Point mutations in a minibinder against an archaeal GGDEF domain-containing protein

The target is a GGDEF domain-containing protein from Archaea, and the sequence used here may be a single domain of it. Its binding site is a surface of loops and strands with the end of a helix alongside, offering a mix of aromatic, aliphatic and charged side chains.

Target sequence: MKTLFVEGIIIVLDLDRFEEYTIKYGLDQYKPNTITGMLTSLVENFIRKWRAVVVYGLDYERGTEETIIEIPYGFEQIDEIVKDLKAIKDEINKAGALITIVVVKDYVLGRKARNRKEAYHGTPGRRRAIRVLRKAKRAGGNKLVVLI

Starting minibinder, 94 residues: PDLSQFSPKQQAVYNEVAKKVYDLKDYIKESDMSKEDVVAIRRRQQKIYVFIVDESPGSEKLQEAAQVLKFEAVMLFMIRLRAQQAKEAKENGQ

Predicted complex (target, then binder):
Amino acid sequence: MKTLFVEGIIIVLDLDRFEEYTIKYGLDQYKPNTITGMLTSLVENFIRKWRAVVVYGLDYERGTEETIIEIPYGFEQIDEIVKDLKAIKDEINKAGALITIVVVKDYVLGRKARNRKEAYHGTPGRRRAIRVLRKAKRAGGNKLVVLI
Amino acid sequence: PDLSQFSPKQQAVYNEVAKKVYDLKDYIKESDMSKEDVVAIRRRQQKIYVFIVDESPGSEKLQEAAQVLKFEAVMLFMIRLRAQQAKEAKENGQ
Repeated sequence: MKTLFVEGIIIVLDLDRFEEYTIKYGLDQYKPNTITGMLTSLVENFIRKWRAVVVYGLDYERGTEETIIEIPYGFEQIDEIVKDLKAIKDEINKAGALITIVVVKDYVLGRKARNRKEAYHGTPGRRRAIRVLRKAKRAGGNKLVVLI
Repeated sequence: PDLSQFSPKQQAVYNEVAKKVYDLKDYIKESDMSKEDVVAIRRRQQKIYVFIVDESPGSEKLQEAAQVLKFEAVMLFMIRLRAQQAKEAKENGQ
């Protein structure tokens, strides 16, 4: 199978300190709740609009806590994409949770990963996006970081 | 490619992608690779990608076949883009 390795955008969305949130509010972090269900719905709408590819995460049964998305050829609309991602962050914040979102311009496979390791490390762009995510979370999280 | 596995409607989608790719390749070949040209080429690549996604719902094999057609335009563009970037670096280094 030939690889669709093209210019694109890698997006990582990851709830911050969500285990603490679930403990504080008496929620089971392995069952659906309003926050993870909201994130799933917001990401589904985003994916449909931008014809994005879900690399990893997007859990319809248990709700989404983390997801990695790639958009082949999305960089010419980057301002609108970032605006939409900011809106997602704002909705999650309104609901009382925190989220870190990372956007990186790099080459993308544009395919679902087989496992978490491939999703996090399967391309140089994915590795860079995850490093940026981890750095942002150590710095306090709840940020939208754009590296174009 | 063996199109016999596809319905007539699916074959029409594949042929339309082939036409779009052919036209894009011609545009790339004749381009000056200006900043405006590069933006236009990238937008056309995205439009072809969107067309493939929108016109091949539920058919992974059709999507794969159509994306393979597009790959030649992707490679031509990258070759031309890298050549233009190298030319600009040389001019700026003088």

The starting binder meets this site with two helices. Helix 2 lies along the target loop residues P72, Y73, F75, E76 and Q77, and forms salt bridges with target E7 and R51. Helix 3 contacts target M1, K2, V6, Y73 and Y107.

All complexes described here are computed models, and all binding outcomes are predictions drawn from them, with nothing measured. Each mutant is made from the baseline, the best design up to that point, and is compared with it. Mutations are always in the binder.

1. The E64L mutant is predicted to bind more weakly than the baseline. In the starting design, E64 on helix 3 rests against target M1. With leucine there, the binder cannot be placed reliably on the target, so its new contacts are unknown. The old contact does not explain the loss, since leucine would ordinarily suit a methionine neighbour. E64 stays.

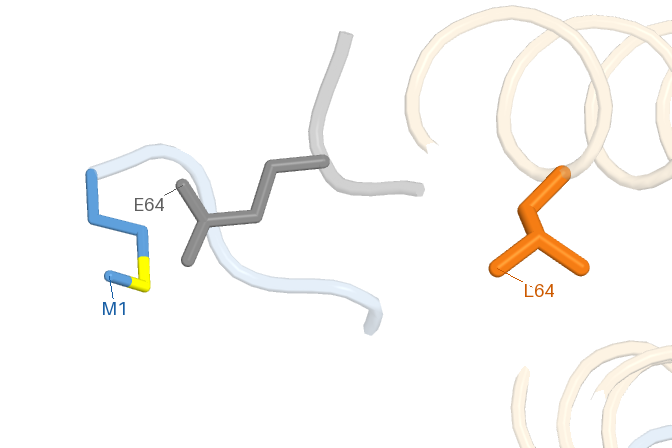
E64L beside target M1, with the mutant laid onto the baseline pose, the old side chain in gray, the new one in orange and the target residue in blue. Each close-up shows one of several predicted models, with close polar atoms joined by dashes; the text goes by what most predictions agree on, which may be fewer bonds.

2. Consider Q45M, which leaves predicted binding about where it is. Q45 on helix 2 lies against the ring of target Y73. Methionine is similar in size and could plausibly do the same, but the mutant's pose is uncertain, so neither that contact nor the tolerance it would suggest is secure. The mutation is not carried forward.

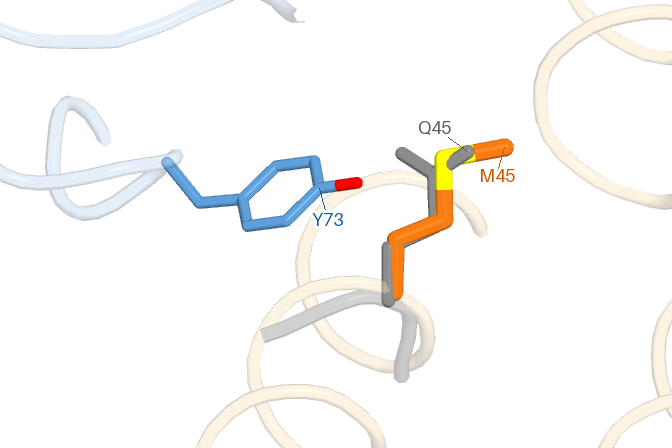
Q45M shown with target Y73.

3. Within the binder, the Q46R change greatly increases predicted affinity for the target. Q46 on helix 2 touches target Y73 and hydrogen bonds to Q77. Arginine instead hydrogen bonds to the backbone of target W50 and P72, while lying against W50, Y73 and Q77. Its long side chain ends in a group rich in hydrogen bond donors, and the gain probably comes from using that reach to tie together separate stretches of the target chain. Elsewhere, binder R42 adds a salt bridge to target E76 and binder Y49 and V50 settle against target R51, although binder V74 loses contact with target V6. Q46R becomes the baseline.

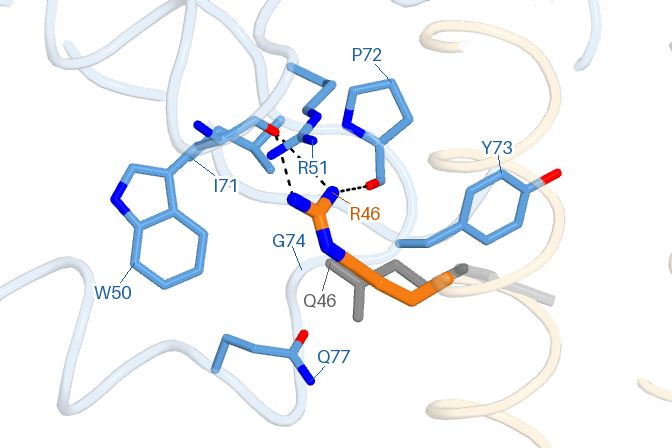
Q46R among target W50, R51, P72, Y73, Q77 and their neighbours.

4. The V39K mutant is expected to show much weaker binding than the baseline. V39 on helix 2 sits against target E76. Lysine offers the opposite charge to that glutamate, yet only grazes it. Binder R42 also loses its salt bridge to E76 and ends up near the like charge of target K105, while binder R46 gives up its packing against target W50 and gains a hydrogen bond to Q77. The added positive charge seems to unsettle the nearby arginines without forming a useful pair of its own. V39 is retained.

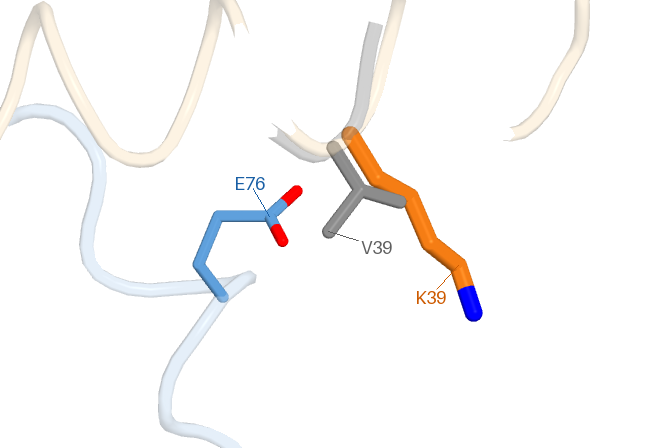
V39K shown with target E76.

5. Consider D54Y, which sharply worsens modelled binding. D54 on helix 2 forms a salt bridge with target R51. Tyrosine removes the negative charge and puts a bulky ring in its place, and the mutant has no dependable pose. Loss of the charge pair is the likely cause, though crowding could contribute. The baseline keeps D54.

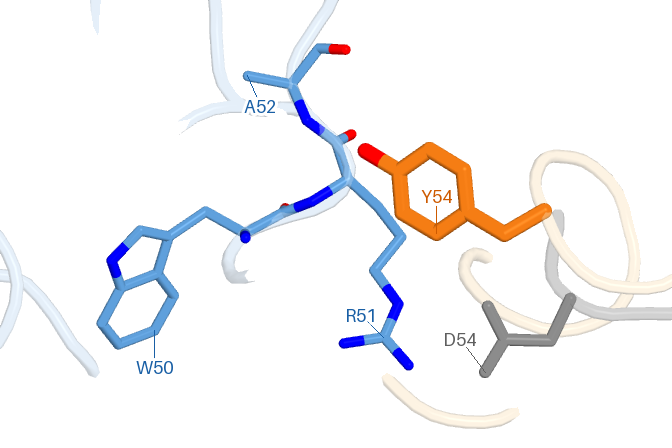
D54Y laid onto the baseline pose, with target W50, R51 and A52.

6. The F77G change greatly decreases the binder's computed affinity. F77 on helix 3 makes only marginal contact with target E7, too little to explain so large an effect, and the placement of the glycine mutant is unresolved. Glycine is a poor helix former and leaves empty the space a ring would fill, so the damage may lie in the binder's own fold. F77 stays.

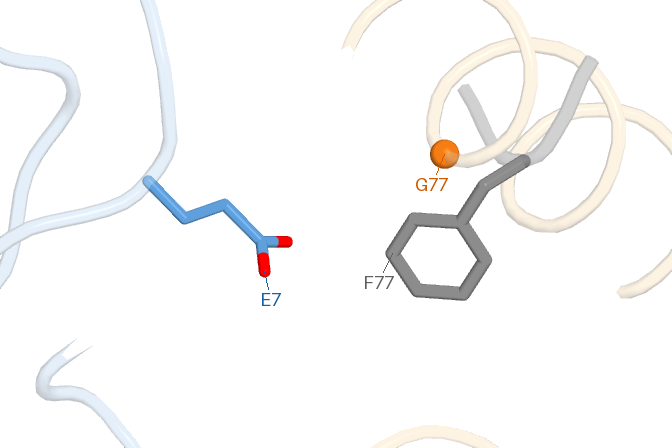
F77G superimposed on the baseline pose, next to target E7.

7. The R42H mutant is predicted to bind far more weakly than the baseline. R42 on helix 2 forms salt bridges with target E7 and E76 and also lies against F75. Histidine still hydrogen bonds to the glutamates, but it is shorter and mostly neutral, and both the charge pairing and the F75 contact disappear. Binder R46 also stops packing against target W50 and Q77, hydrogen bonding to the latter instead. This acidic patch appears to call for a long, positively charged side chain. R42 is kept.

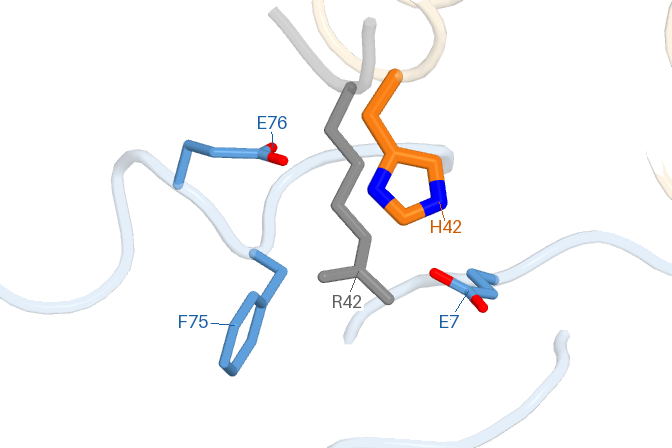
R42H with target E7, F75 and E76.

8. Consider E60Q, which has little effect on expected binding. Position 60 on helix 3 makes no lasting contact with the target as either glutamate or glutamine. Removing a charge while preserving the shape presumably matters little when the side chain has no partner across the interface. The baseline is unchanged.

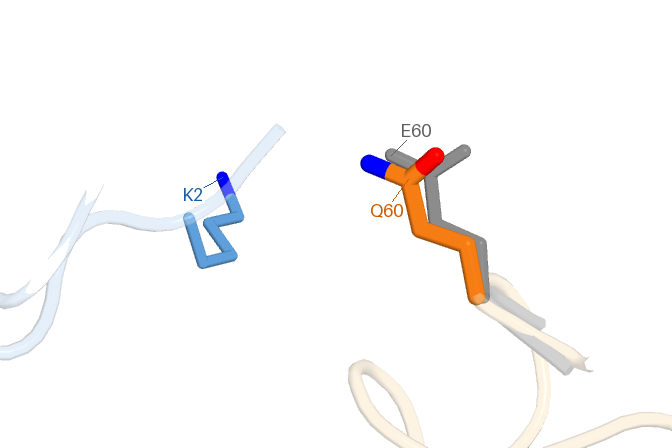
E60Q shown with target K2.

9. The R46P change greatly lowers predicted affinity for the target. Proline cannot supply the hydrogen bonds that R46 donates to the backbone of target W50 and P72, and it lacks the length that arginine lays against W50, Y73 and Q77. It may also distort helix 2. No trustworthy pose emerges for the mutant, so lost contacts and a damaged helix cannot be told apart. R46 remains.

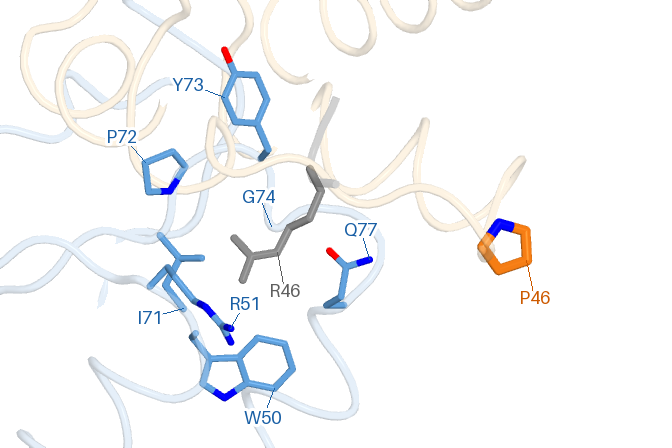
R46P laid onto the baseline pose, among target residues including W50, P72, Y73 and Q77.

10. The Q67L mutant is expected to show stronger binding than the baseline. Q67 on helix 3 only brushes target L4, whereas leucine packs against target M1. Further along the helix, binder F71 and V74 both gain contact with target V6. A nonpolar side chain here probably helps helix 3 seat against the hydrophobic residues at the start of the target chain. Binder R42 loses its salt bridge to target E76, which suggests that this particular pair is dispensable. Q67L is carried forward, making the baseline Q46R+Q67L.

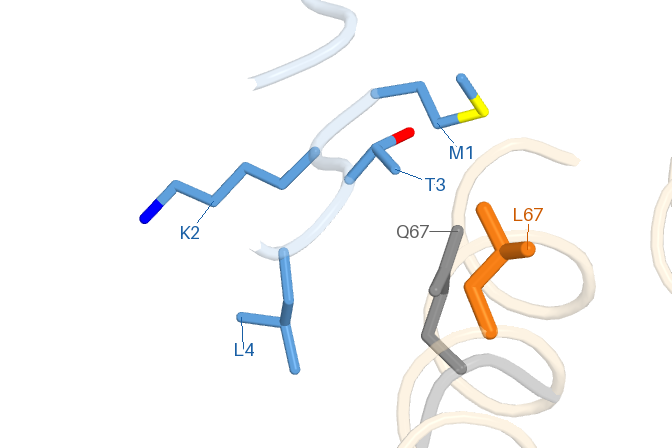
Q67L alongside target M1, K2, T3 and L4.

11. Consider F71Y, which leaves modelled binding essentially unchanged. F71 on helix 3 rests on target L4 and V6. Tyrosine preserves that packing and adds a hydrogen bond to the backbone of target F5. The new bond may do no more than repay the cost of taking the hydroxyl out of water. The baseline keeps F71.

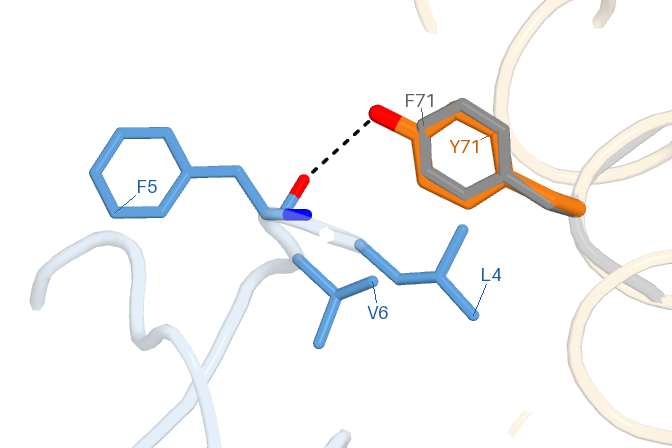
F71Y with target L4, F5 and V6.

12. Within the binder, the M78V change does not appreciably alter computed affinity. M78 on helix 3 reaches the ring of target Y107, while the shorter valine scarcely meets it. Close packing at this spot therefore seems to contribute little. The mutation is not adopted.

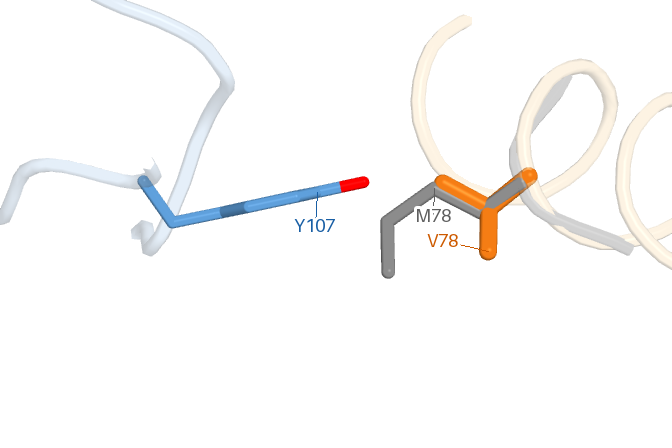
M78V next to target Y107.

13. The L81G mutant is predicted to bind more weakly than the baseline. L81 on helix 3 has only a glancing contact with target E7, and glycine has no consistent contact at all. Binder M78 also comes away from target Y107, but M78V loosens that same contact at no evident cost. A less stable helix is thus the more plausible cause, as it may be for F77G. L81 stays.

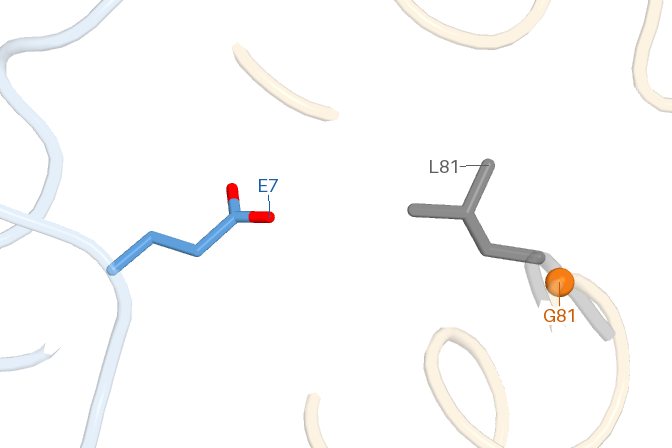
L81G shown with target E7.

14. Consider Y49N, which severely weakens predicted binding. Y49 on helix 2 hydrogen bonds to the backbone of target R51 and fits against R51, P72 and Y73. The asparagine mutant cannot be positioned with confidence. Asparagine can form hydrogen bonds, but it is probably too short to reach the same backbone and too small to replace the surface of the ring. Y49 is retained.

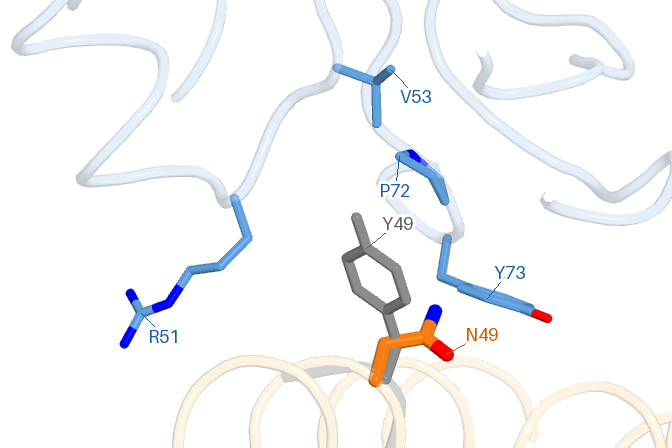
Y49N overlaid on the baseline pose, with target R51, V53, P72 and Y73.

15. The K70I change leaves the binder's expected affinity about the same. K70 on helix 3 both hydrogen bonds to target Y73 and lies against it, and isoleucine keeps only the packing. Meanwhile binder R42 regains its salt bridge to target E76, and binder V74 loses touch with target V6. Either the lysine hydrogen bond is worth little or these changes offset one another. The baseline keeps K70.

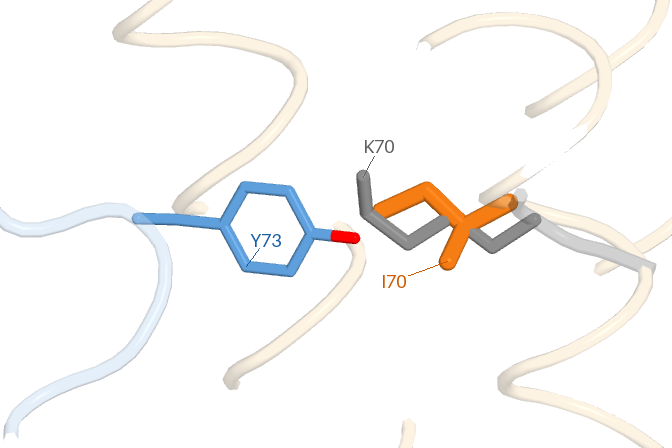
K70I beside target Y73.

16. The R46E mutant is predicted to show far weaker binding than the baseline. The hydrogen bonds from R46 to the backbone of target W50 and P72 vanish along with its packing, and glutamate finds no stable partner on the target. The binder shifts: its V50 leaves target R51 and its V74 leaves target Y73, while its E64 picks up a salt bridge to target R111. A carboxylate cannot donate hydrogen bonds to backbone carbonyls and is likely repelled by them. This fits the other residues at this position, with arginine ahead of the shorter, neutral donor glutamine and also far ahead of proline, which has no donor. R46 stays.

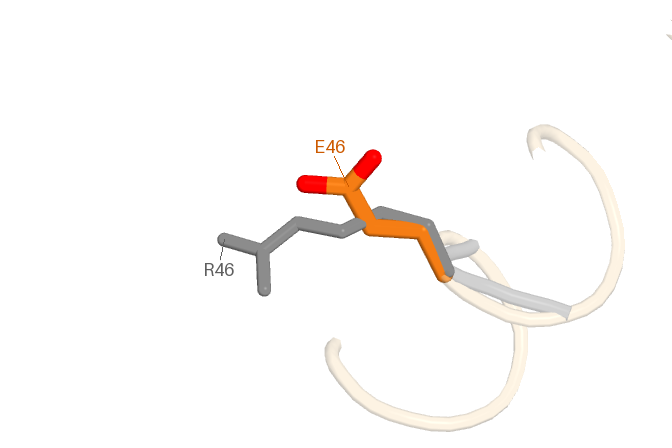
R46E with the baseline binder laid onto the mutant's pose, where no target residue is near enough to be drawn.

The best design of the series is Q46R+Q67L. It is predicted to bind far better than the starting design, and its interface is modelled with confidence.

Final sequence: PDLSQFSPKQQAVYNEVAKKVYDLKDYIKESDMSKEDVVAIRRRQRKIYVFIVDESPGSEKLQEAALVLKFEAVMLFMIRLRAQQAKEAKENGQ

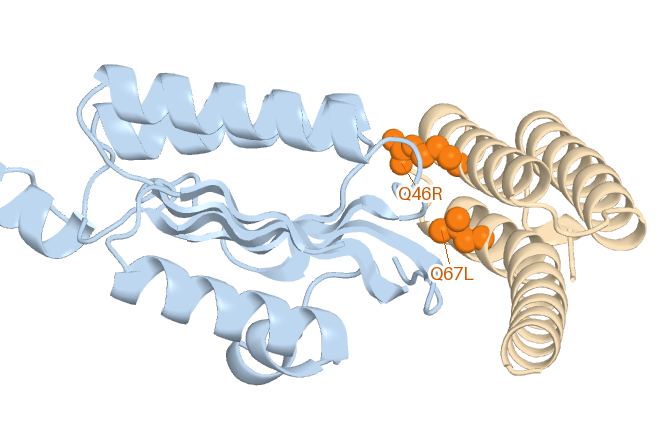
The whole final complex, with the target in pale blue, the binder in pale orange and the side chains changed by Q46R+Q67L as orange spheres.

Against this target, the predictions favor a binder anchored by helix 2. Position 46 is best served by arginine, which reaches the backbone of target W50 and P72. Position 42 also favors arginine, pairing with target E7 and lying against F75 and E76. Position 49 suits a tyrosine that both fills the space by target R51, P72 and Y73 and hydrogen bonds to the R51 backbone. An acidic residue at 54 complements target R51, and compact valine at 39 does much better than lysine, despite the neighbouring target E76.

On helix 3, the predictions favor a nonpolar face toward target M1, L4 and V6, with leucine at binder position 67 and either phenylalanine or tyrosine at 71. There is some latitude at binder positions 60, 70 and 78, and less certainly at 45, though only one substitution is tested at each. The changes to avoid are proline or a negative charge at 46, shorter side chains such as histidine at 42 or asparagine at 49, and replacement of the acids at 54 and 64 with tyrosine and leucine respectively. Glycine at 77 or 81 is also disfavored, probably because residues that hardly meet the target can still support the helix that does.